# Side-chain recognition between a nanobody and an SCP domain protein

The starting design was a 113-residue nanobody that sat against an SCP domain-containing protein from Paracoccus, chiefly through its second complementarity-determining region (CDR2).

Target sequence: MVLGAFLGFLAAPALADEGARISTKSVSGNAVRSGTVTCYQTSMRENEAAVRATNATRQARGLSPLKPNPDLAAAAARHACDMAKRGVMSHNGSKSKGPMQRLKKEGYRPSIAAENIAAGPWGQDRVLVEWARSSGHLANILIPQVRHYGIGKAVGADGKTVYWAAVYSAPR

Starting nanobody sequence: DVQLVESGGGLVQPGGSLRLSCAASESTFSTNVWAWYRQGPGEQRELVAVINSNGYTWYADSVKGRFTISRDNAKNMVYLLMSNLRPEDTAVYYCNRIDAKPWGQGTQVTVSS

In silico complex, binder last:
């Protein structure tokens, strides 16, 4: 049996439209569409746990902590779902060009937006560690101006690949 | 500033239900994220339920499955339907925009036999 290549932990930061320095790395993902995708509404507890881990990294650099925010969580969850449905890793969505537009669609008024994405057979703790270890993803985590955080996940059609998105932003 | 008027609290037996209402005078009501918080005696105020402008909801684990937040943008109202109430749900309940001040007076919920 030839399994489609596991996209190891491939993660890419996003370039936001306005007033933000972001780095982008498009990654290609090959997903086997043999079933239905599973899209999640990540819980308050999951977002609180993710922000605590992210804030440990920020605190080590003297930065202000982020707060979990339901608009960012909703935007992240919808994007993870979109990536899972399409079987691709990209900051571009099927109906959006990046996290800035996705946040505006949620009713958030962003001054800055950045995004980390990942795909692989891993839980939240592993993904958060890998983002902190990657210079491009770490740069998004360490943006001094961001105040809010949200994380989302979805499982691809193969039932094994989990697509993750984390969104970092501040209101205008 | 926003004015917040919470209502619908009262004394209820364990297992009972109550519907809280929040009237908010806020020109941007429909674009805000609204939340219910509660504060028991001597405790810090804790986030209970959240609803964003698109209907995305969060719940604290302690109330998940028992409480339902909703909003009516036409009336500038936020609601909290509380079911299967327990003594530990006893608190003053407040509504507000997420992470915002100032607070309203709140409405007392007491769950006791």
């Amino acid at each position: 049996m030839v399994l489609g290549a596991f996209l190891g932990f491939l993660a890419a930061p996003a370039l936001a439209d306005e007033g933000a320095r972001i780095s982008t790395k498009s990654v290609s993902g090959n997903a086997v569409r043999s079933g239905t995708v599973t899209c999640y509404q990540t819980s308050m507890r999951e977002n609180e746990a993710a922000v605590r881990a992210t804030n440990a990294t920020r605190q080590a650099r003297g930065l202000s902590p982020l707060k979990p925010n339901p608009d960012l969580a909703a935007a992240a969850a919808r994007h993870a779902c979109d990536m899972a449905k399409r079987g691709v890793m990209s900051h571009n969505g099927s109906k959006s060009k990046g996290p800035m537009q996705r946040l505006k669609k949620e009713g958030y008024r962003p001054s800055i937006a950045a995004e980390n994405i990942a795909a692989g057979p891993w839980g939240q703790d592993r993904v958060l560690v890998e983002w902190a270890r990657s210079s491009g993803h770490l740069a998004n985590i360490l943006i001094p101006q961001v105040r809010h955080y949200g994380i989302g996940k979805a499982v691809g059609a193969d039932g094994k690949t989990v697509y993750w998105a984390a969104v970092y932003s501040a209101p205008r | 500033d926003v004015q917040l008027v919470e209502s619908g609290g009262g004394l209820v037996q364990p297992g009972g239900s109550l519907r809280l209402s929040c009237a908010a005078s806020e020109s941007t009501f429909s674009t805000n994220v609204w939340a219910w918080y509660r504060q028991g005696p001597g405790e810090q105020r804790e986030l209970v339920a959240v609803i964003n402008s698109n209907g995305y909801t969060w719940y604290a684990d302690s109330v998940k499955g028992r409480f339902t937040i909703s909003r009516d943008n036409a009336k500038n109202m936020v609601y909290l339907l509380m079911s299967n109430l327990r003594p530990e749900d006893t608190a003053v309940y407040y509504c507000n925009r997420i992470d915002a001040k100032p607070w309203g007076q709140g409405t007392q919920v007491t769950v006791s036999s």

Residues are numbered sequentially along each chain, without an antibody numbering scheme. CDR2 spanned a patch of target helices and loops, flanked by contacts from CDR1 and the framework. All structures and binding changes were computed, and none was confirmed by measurement. Each trial was compared with the parent sequence, the best design at that point.

## Trial 1: W58V

The nanobody's Trp58, in CDR2, hydrogen-bonded to the target's Thr42 backbone and lay against Ser43, Met44, Asn47, Pro68, Asn69, Pro70 and Ala73. With W58V, predicted binding worsened sharply. No reliable pose emerged, probably because valine could replace neither the indole's broad surface nor its hydrogen-bond donor.

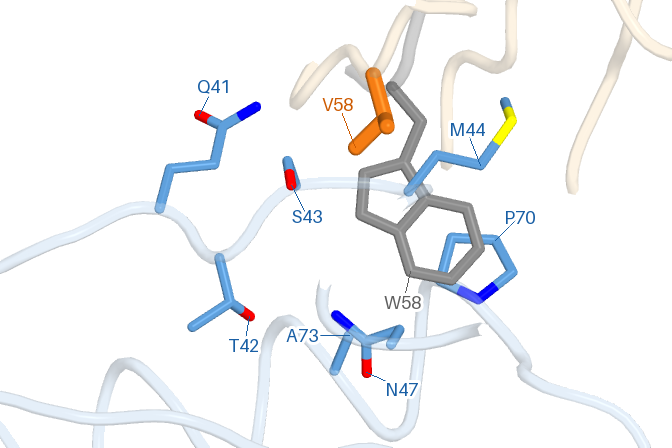
W58V overlaid on the parent pose near Thr42, Met44 and Pro70, with the old side chain gray, the new one orange and target residues blue. These views use one predicted model apiece and draw its polar contacts as dashes; the text counts only contacts that most of the models share.

## Trial 2: V33W

In CDR1, Val33 rested on the target's Pro70. The V33W variant's predicted affinity was far lower than the parent's. Its placement was uncertain, and the bulky ring may have crowded a space suited to valine.

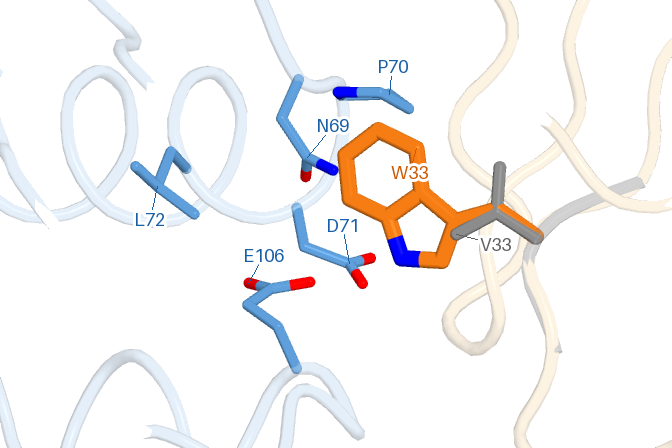
V33W overlaid on the parent pose near the target's Pro70 and Asp71.

## Trial 3: S53M

Ser53, in CDR2, hydrogen-bonded to the backbone of the target's Glu106. In the computational screen, S53M was predicted to weaken binding greatly. The complex could not be modelled with confidence. Methionine lacks a hydroxyl and was perhaps too long for this close approach.

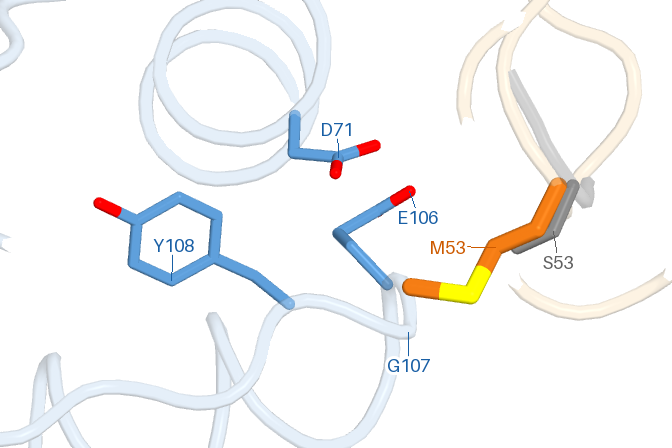
S53M overlaid on the parent pose near the target's Glu106 and Gly107.

## Trial 4: W58Y

This substitution exchanged Trp58, which stretched from the target's Thr42 to Ala73, for another aromatic residue. With W58Y, the modelled complex seemed much more loosely bound. No dependable pose was found, suggesting that aromaticity was insufficient without the indole's size and donor geometry.

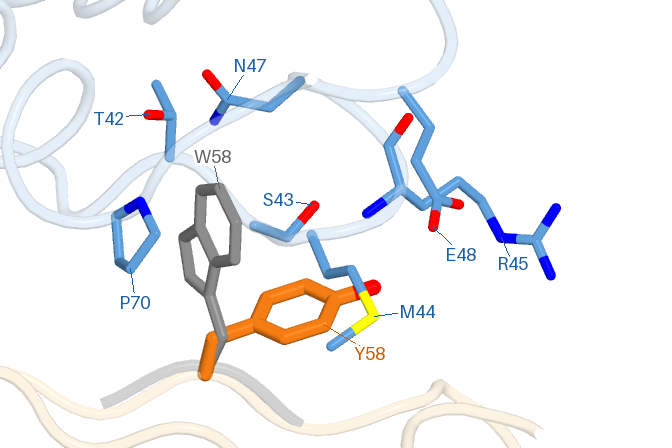
W58Y overlaid on the parent pose near the target's Thr42, Met44 and Pro70.

## Trial 5: N54E and Y56L

In CDR2, Asn54 hydrogen-bonded to the target's Glu106 and Lys105 backbone, while Tyr56 covered Gln41, Ala73 and Ala74 and bonded to the Thr42 backbone. Together, N54E and Y56L greatly reduced predicted binding, leaving no credible pose. Glutamate may have repelled Glu106, and leucine lacked tyrosine's ring and hydroxyl, but their effects could not be separated.

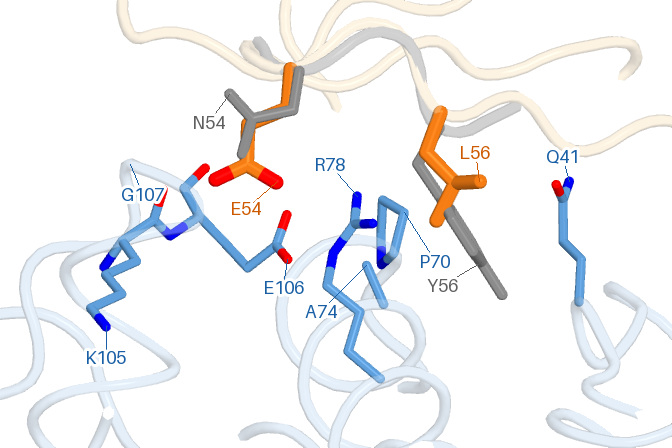
N54E and Y56L overlaid on the parent pose near the target's Gln41, Ala74 and Glu106.

## Trial 6: Y56N

Here Tyr56 alone, with its contacts to the target's Gln41, Thr42, Ala73 and Ala74, was replaced. Under Y56N, predicted affinity fell steeply. The pose was unresolved; asparagine, although able to form hydrogen bonds, was probably too short to span these partners.

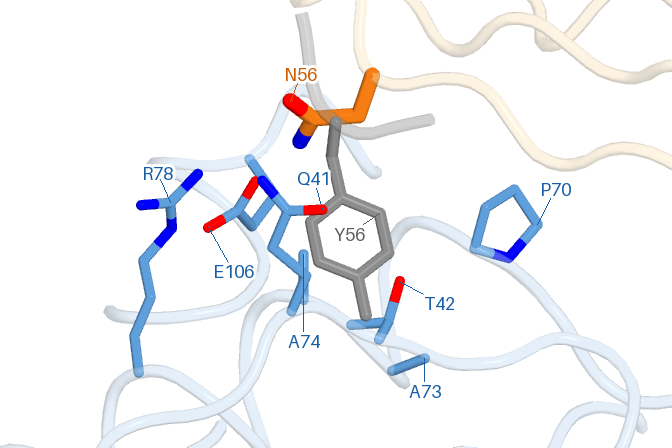
Y56N with the target's Gln41, Thr42, Ala73 and Ala74.

## Trial 7: Y59F and D99P

Tyr59 in CDR2 grazed the target's Met44, and Asp99 in CDR3 grazed Lys67. With Y59F and D99P, predicted binding worsened markedly, and no trustworthy pose remained. Such slight contacts did not explain the loss. Proline may have distorted CDR3, but neither substitution was tested alone.

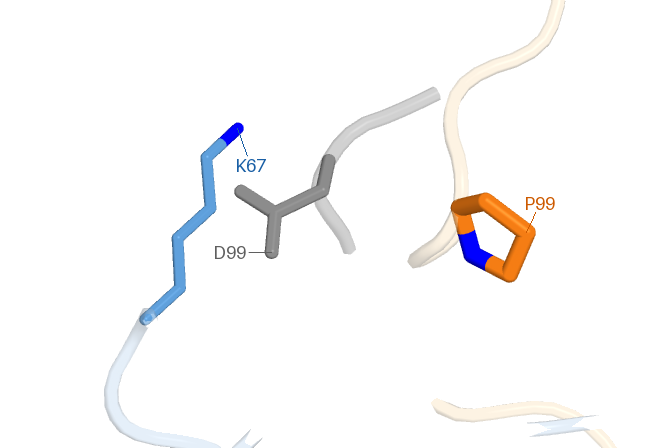
D99P overlaid on the parent pose near the target's Lys67.

## Trial 8: N54R

The nanobody's Asn54, hydrogen-bonded to the target's Glu106 and Lys105 backbone, became arginine. The N54R variant's computed affinity was higher than the parent's. Arg54 formed a salt bridge with Glu106 and lay against both it and Arg78, while the nanobody's Thr57 gained a further hydrogen bond to Gln41. The ion pair and added packing apparently outweighed the nearby positive charge of Arg78. N54R was carried forward.

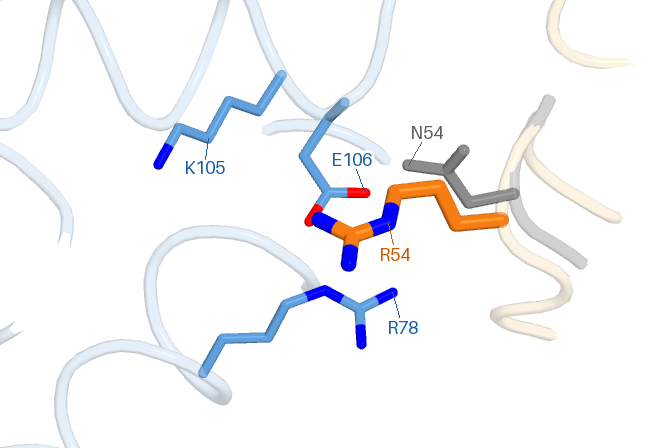
N54R with the target's Arg78, Lys105 and Glu106.

## Trial 9: Y56N with Arg54 present

In the new parent sequence, Tyr56 kept its earlier contacts and made an additional hydrogen bond to the target's Thr42. Y56N was predicted to weaken binding severely. Asn56 only brushed Ala74, Arg78 and Glu106. The nanobody's Asn52 lost its bond to Glu106, Thr57 lost its extra bond to Gln41, and Arg54 left Arg78 while gaining a bond to the Lys105 backbone. The tyrosine thus appeared to brace its neighbors as well.

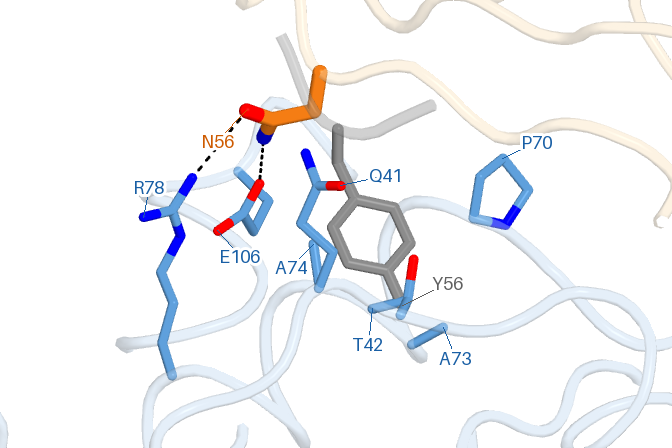
Y56N with the target's Thr42, Ala74, Arg78 and Glu106.

## Trial 10: S53N

The nanobody's Ser53, bonded to the target's Glu106 backbone, was exchanged for another polar residue. With S53N, the modelled complex seemed far more loosely bound. Asn53 lost the bond and merely skimmed Glu106 and Gly107. Taken with S53M, this suggested a need for serine's short reach.

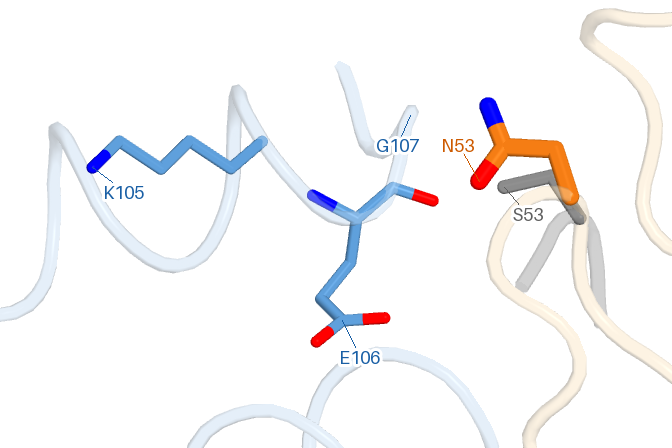
S53N with the target's Lys105, Glu106 and Gly107.

## Trial 11: T31S and Y59L

Thr31 in CDR1 lightly touched the target's Gly107, as Tyr59 did Met44. The combination of T31S and Y59L improved predicted binding. Ser31 made no persistent target contact, Leu59 still only grazed Met44, and Thr57 lost its extra bond to Gln41. The contacts did not account for the gain, and neither substitution could be credited alone. Both entered the parent sequence.

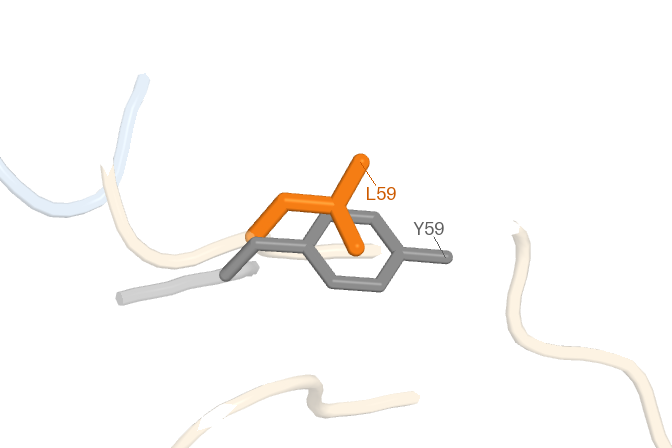
Y59L, with no target residue close enough to be drawn.

## Trial 12: R54N

The nanobody's Arg54, salt-bridged to the target's Glu106 and close to Arg78, was returned to asparagine. With R54N, predicted affinity dropped steeply. Asn54 recovered its hydrogen bonds to Glu106 and the Lys105 backbone, but these neutral contacts seemed a poor exchange for the ion pair, consistent with trial 8.

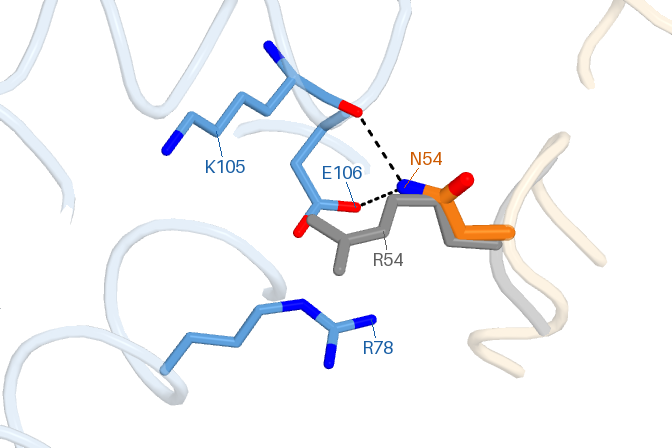
R54N with the target's Arg78, Lys105 and Glu106.

## Trial 13: N52S and R54F

In CDR2, Asn52 hydrogen-bonded to the target's Asp71 and Glu106, and Arg54 paired with Glu106. With N52S and R54F, predicted binding deteriorated greatly. No convincing pose was obtained. Serine may have been too short to bridge both carboxylates, and phenylalanine could form no salt bridge, so either or both could have been responsible.

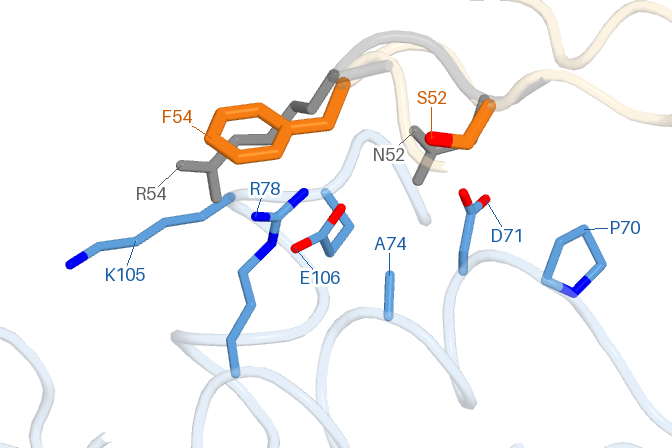
N52S and R54F overlaid on the parent pose near the target's Asp71, Arg78 and Glu106.

## Trial 14: W58Y in the updated parent sequence

Trp58 still bonded to the target's Thr42 backbone and covered the surface around Met44 and Pro70. The W58Y variant's expected affinity was far below the parent's. Again no reliable pose emerged, so the substitutions accumulated elsewhere had apparently not relaxed the need for the indole.

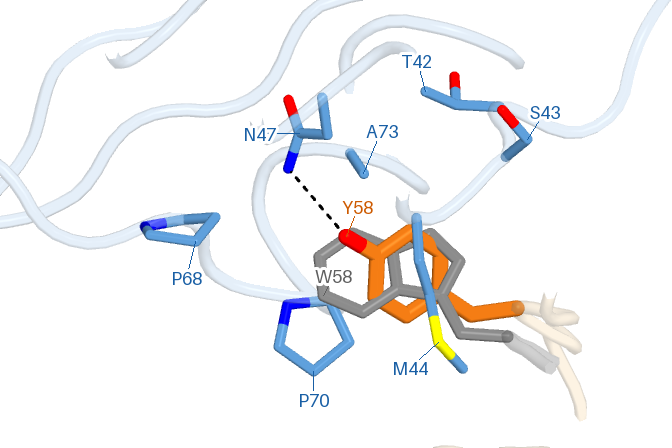
W58Y with the target's Thr42, Met44, Pro70 and Ala73.

## Trial 15: T57W

Thr57, in CDR2, held the target's Gln41 through a hydrogen bond from its own backbone. T57W was predicted to strengthen binding. Trp57 kept that bond and also packed against Gln41, so the ring probably added contact surface without disturbing the main chain. The substitution was retained.

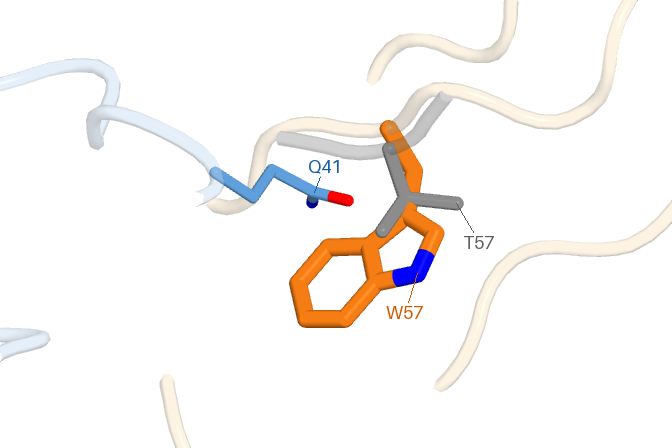
T57W with the target's Gln41.

## The final design

The best design carried T31S, N54R, T57W and Y59L, and was predicted to bind far better than the starting nanobody. In its confidently modelled interface, CDR3 also contributed: Ile98 rested on the target's Pro70, and Asp99 formed a salt bridge with Lys67.

Final nanobody sequence: DVQLVESGGGLVQPGGSLRLSCAASESTFSSNVWAWYRQGPGEQRELVAVINSRGYWWLADSVKGRFTISRDNAKNMVYLLMSNLRPEDTAVYYCNRIDAKPWGQGTQVTVSS

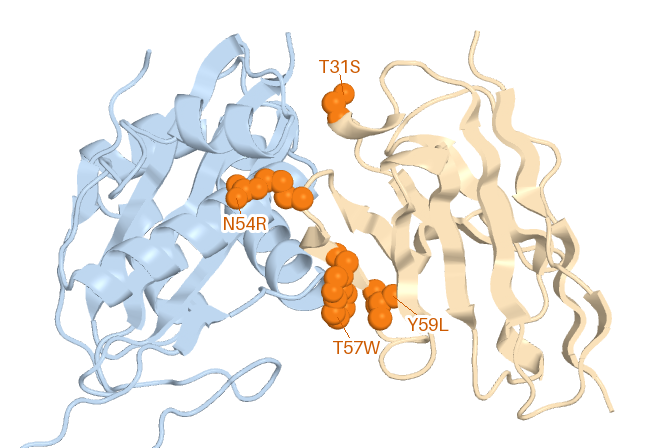
The final complex, with the target pale blue, the nanobody pale orange and the side chains that differ from the start as orange spheres.

## What the target wanted from a binder

The predictions favored an aromatic stretch in CDR2: Trp58 across the target's Met44 and Pro70, Tyr56 over Ala73 and Ala74, both hydrogen-bonded to Thr42, and Trp57 against Gln41. Around the target's Glu106, they favored a long cation at nanobody position 54 and a small hydroxyl at 53. Asn52, bridging Asp71 and Glu106, persisted but was never varied alone.

Compact hydrophobic residues, the nanobody's Val33 and Val50, met Pro70. Framework Leu47 and Asp61, both untested, paired with the target's Met44 and Arg45. Ser31 and Leu59 were favored only as a pair, for unclear reasons.

The predictions argued against shrinking nanobody positions 56 or 58, enlarging 33 or 53, or giving up the positive charge at 54. Glu54, Phe54 and Pro99 also warranted caution, although each appeared only alongside another substitution.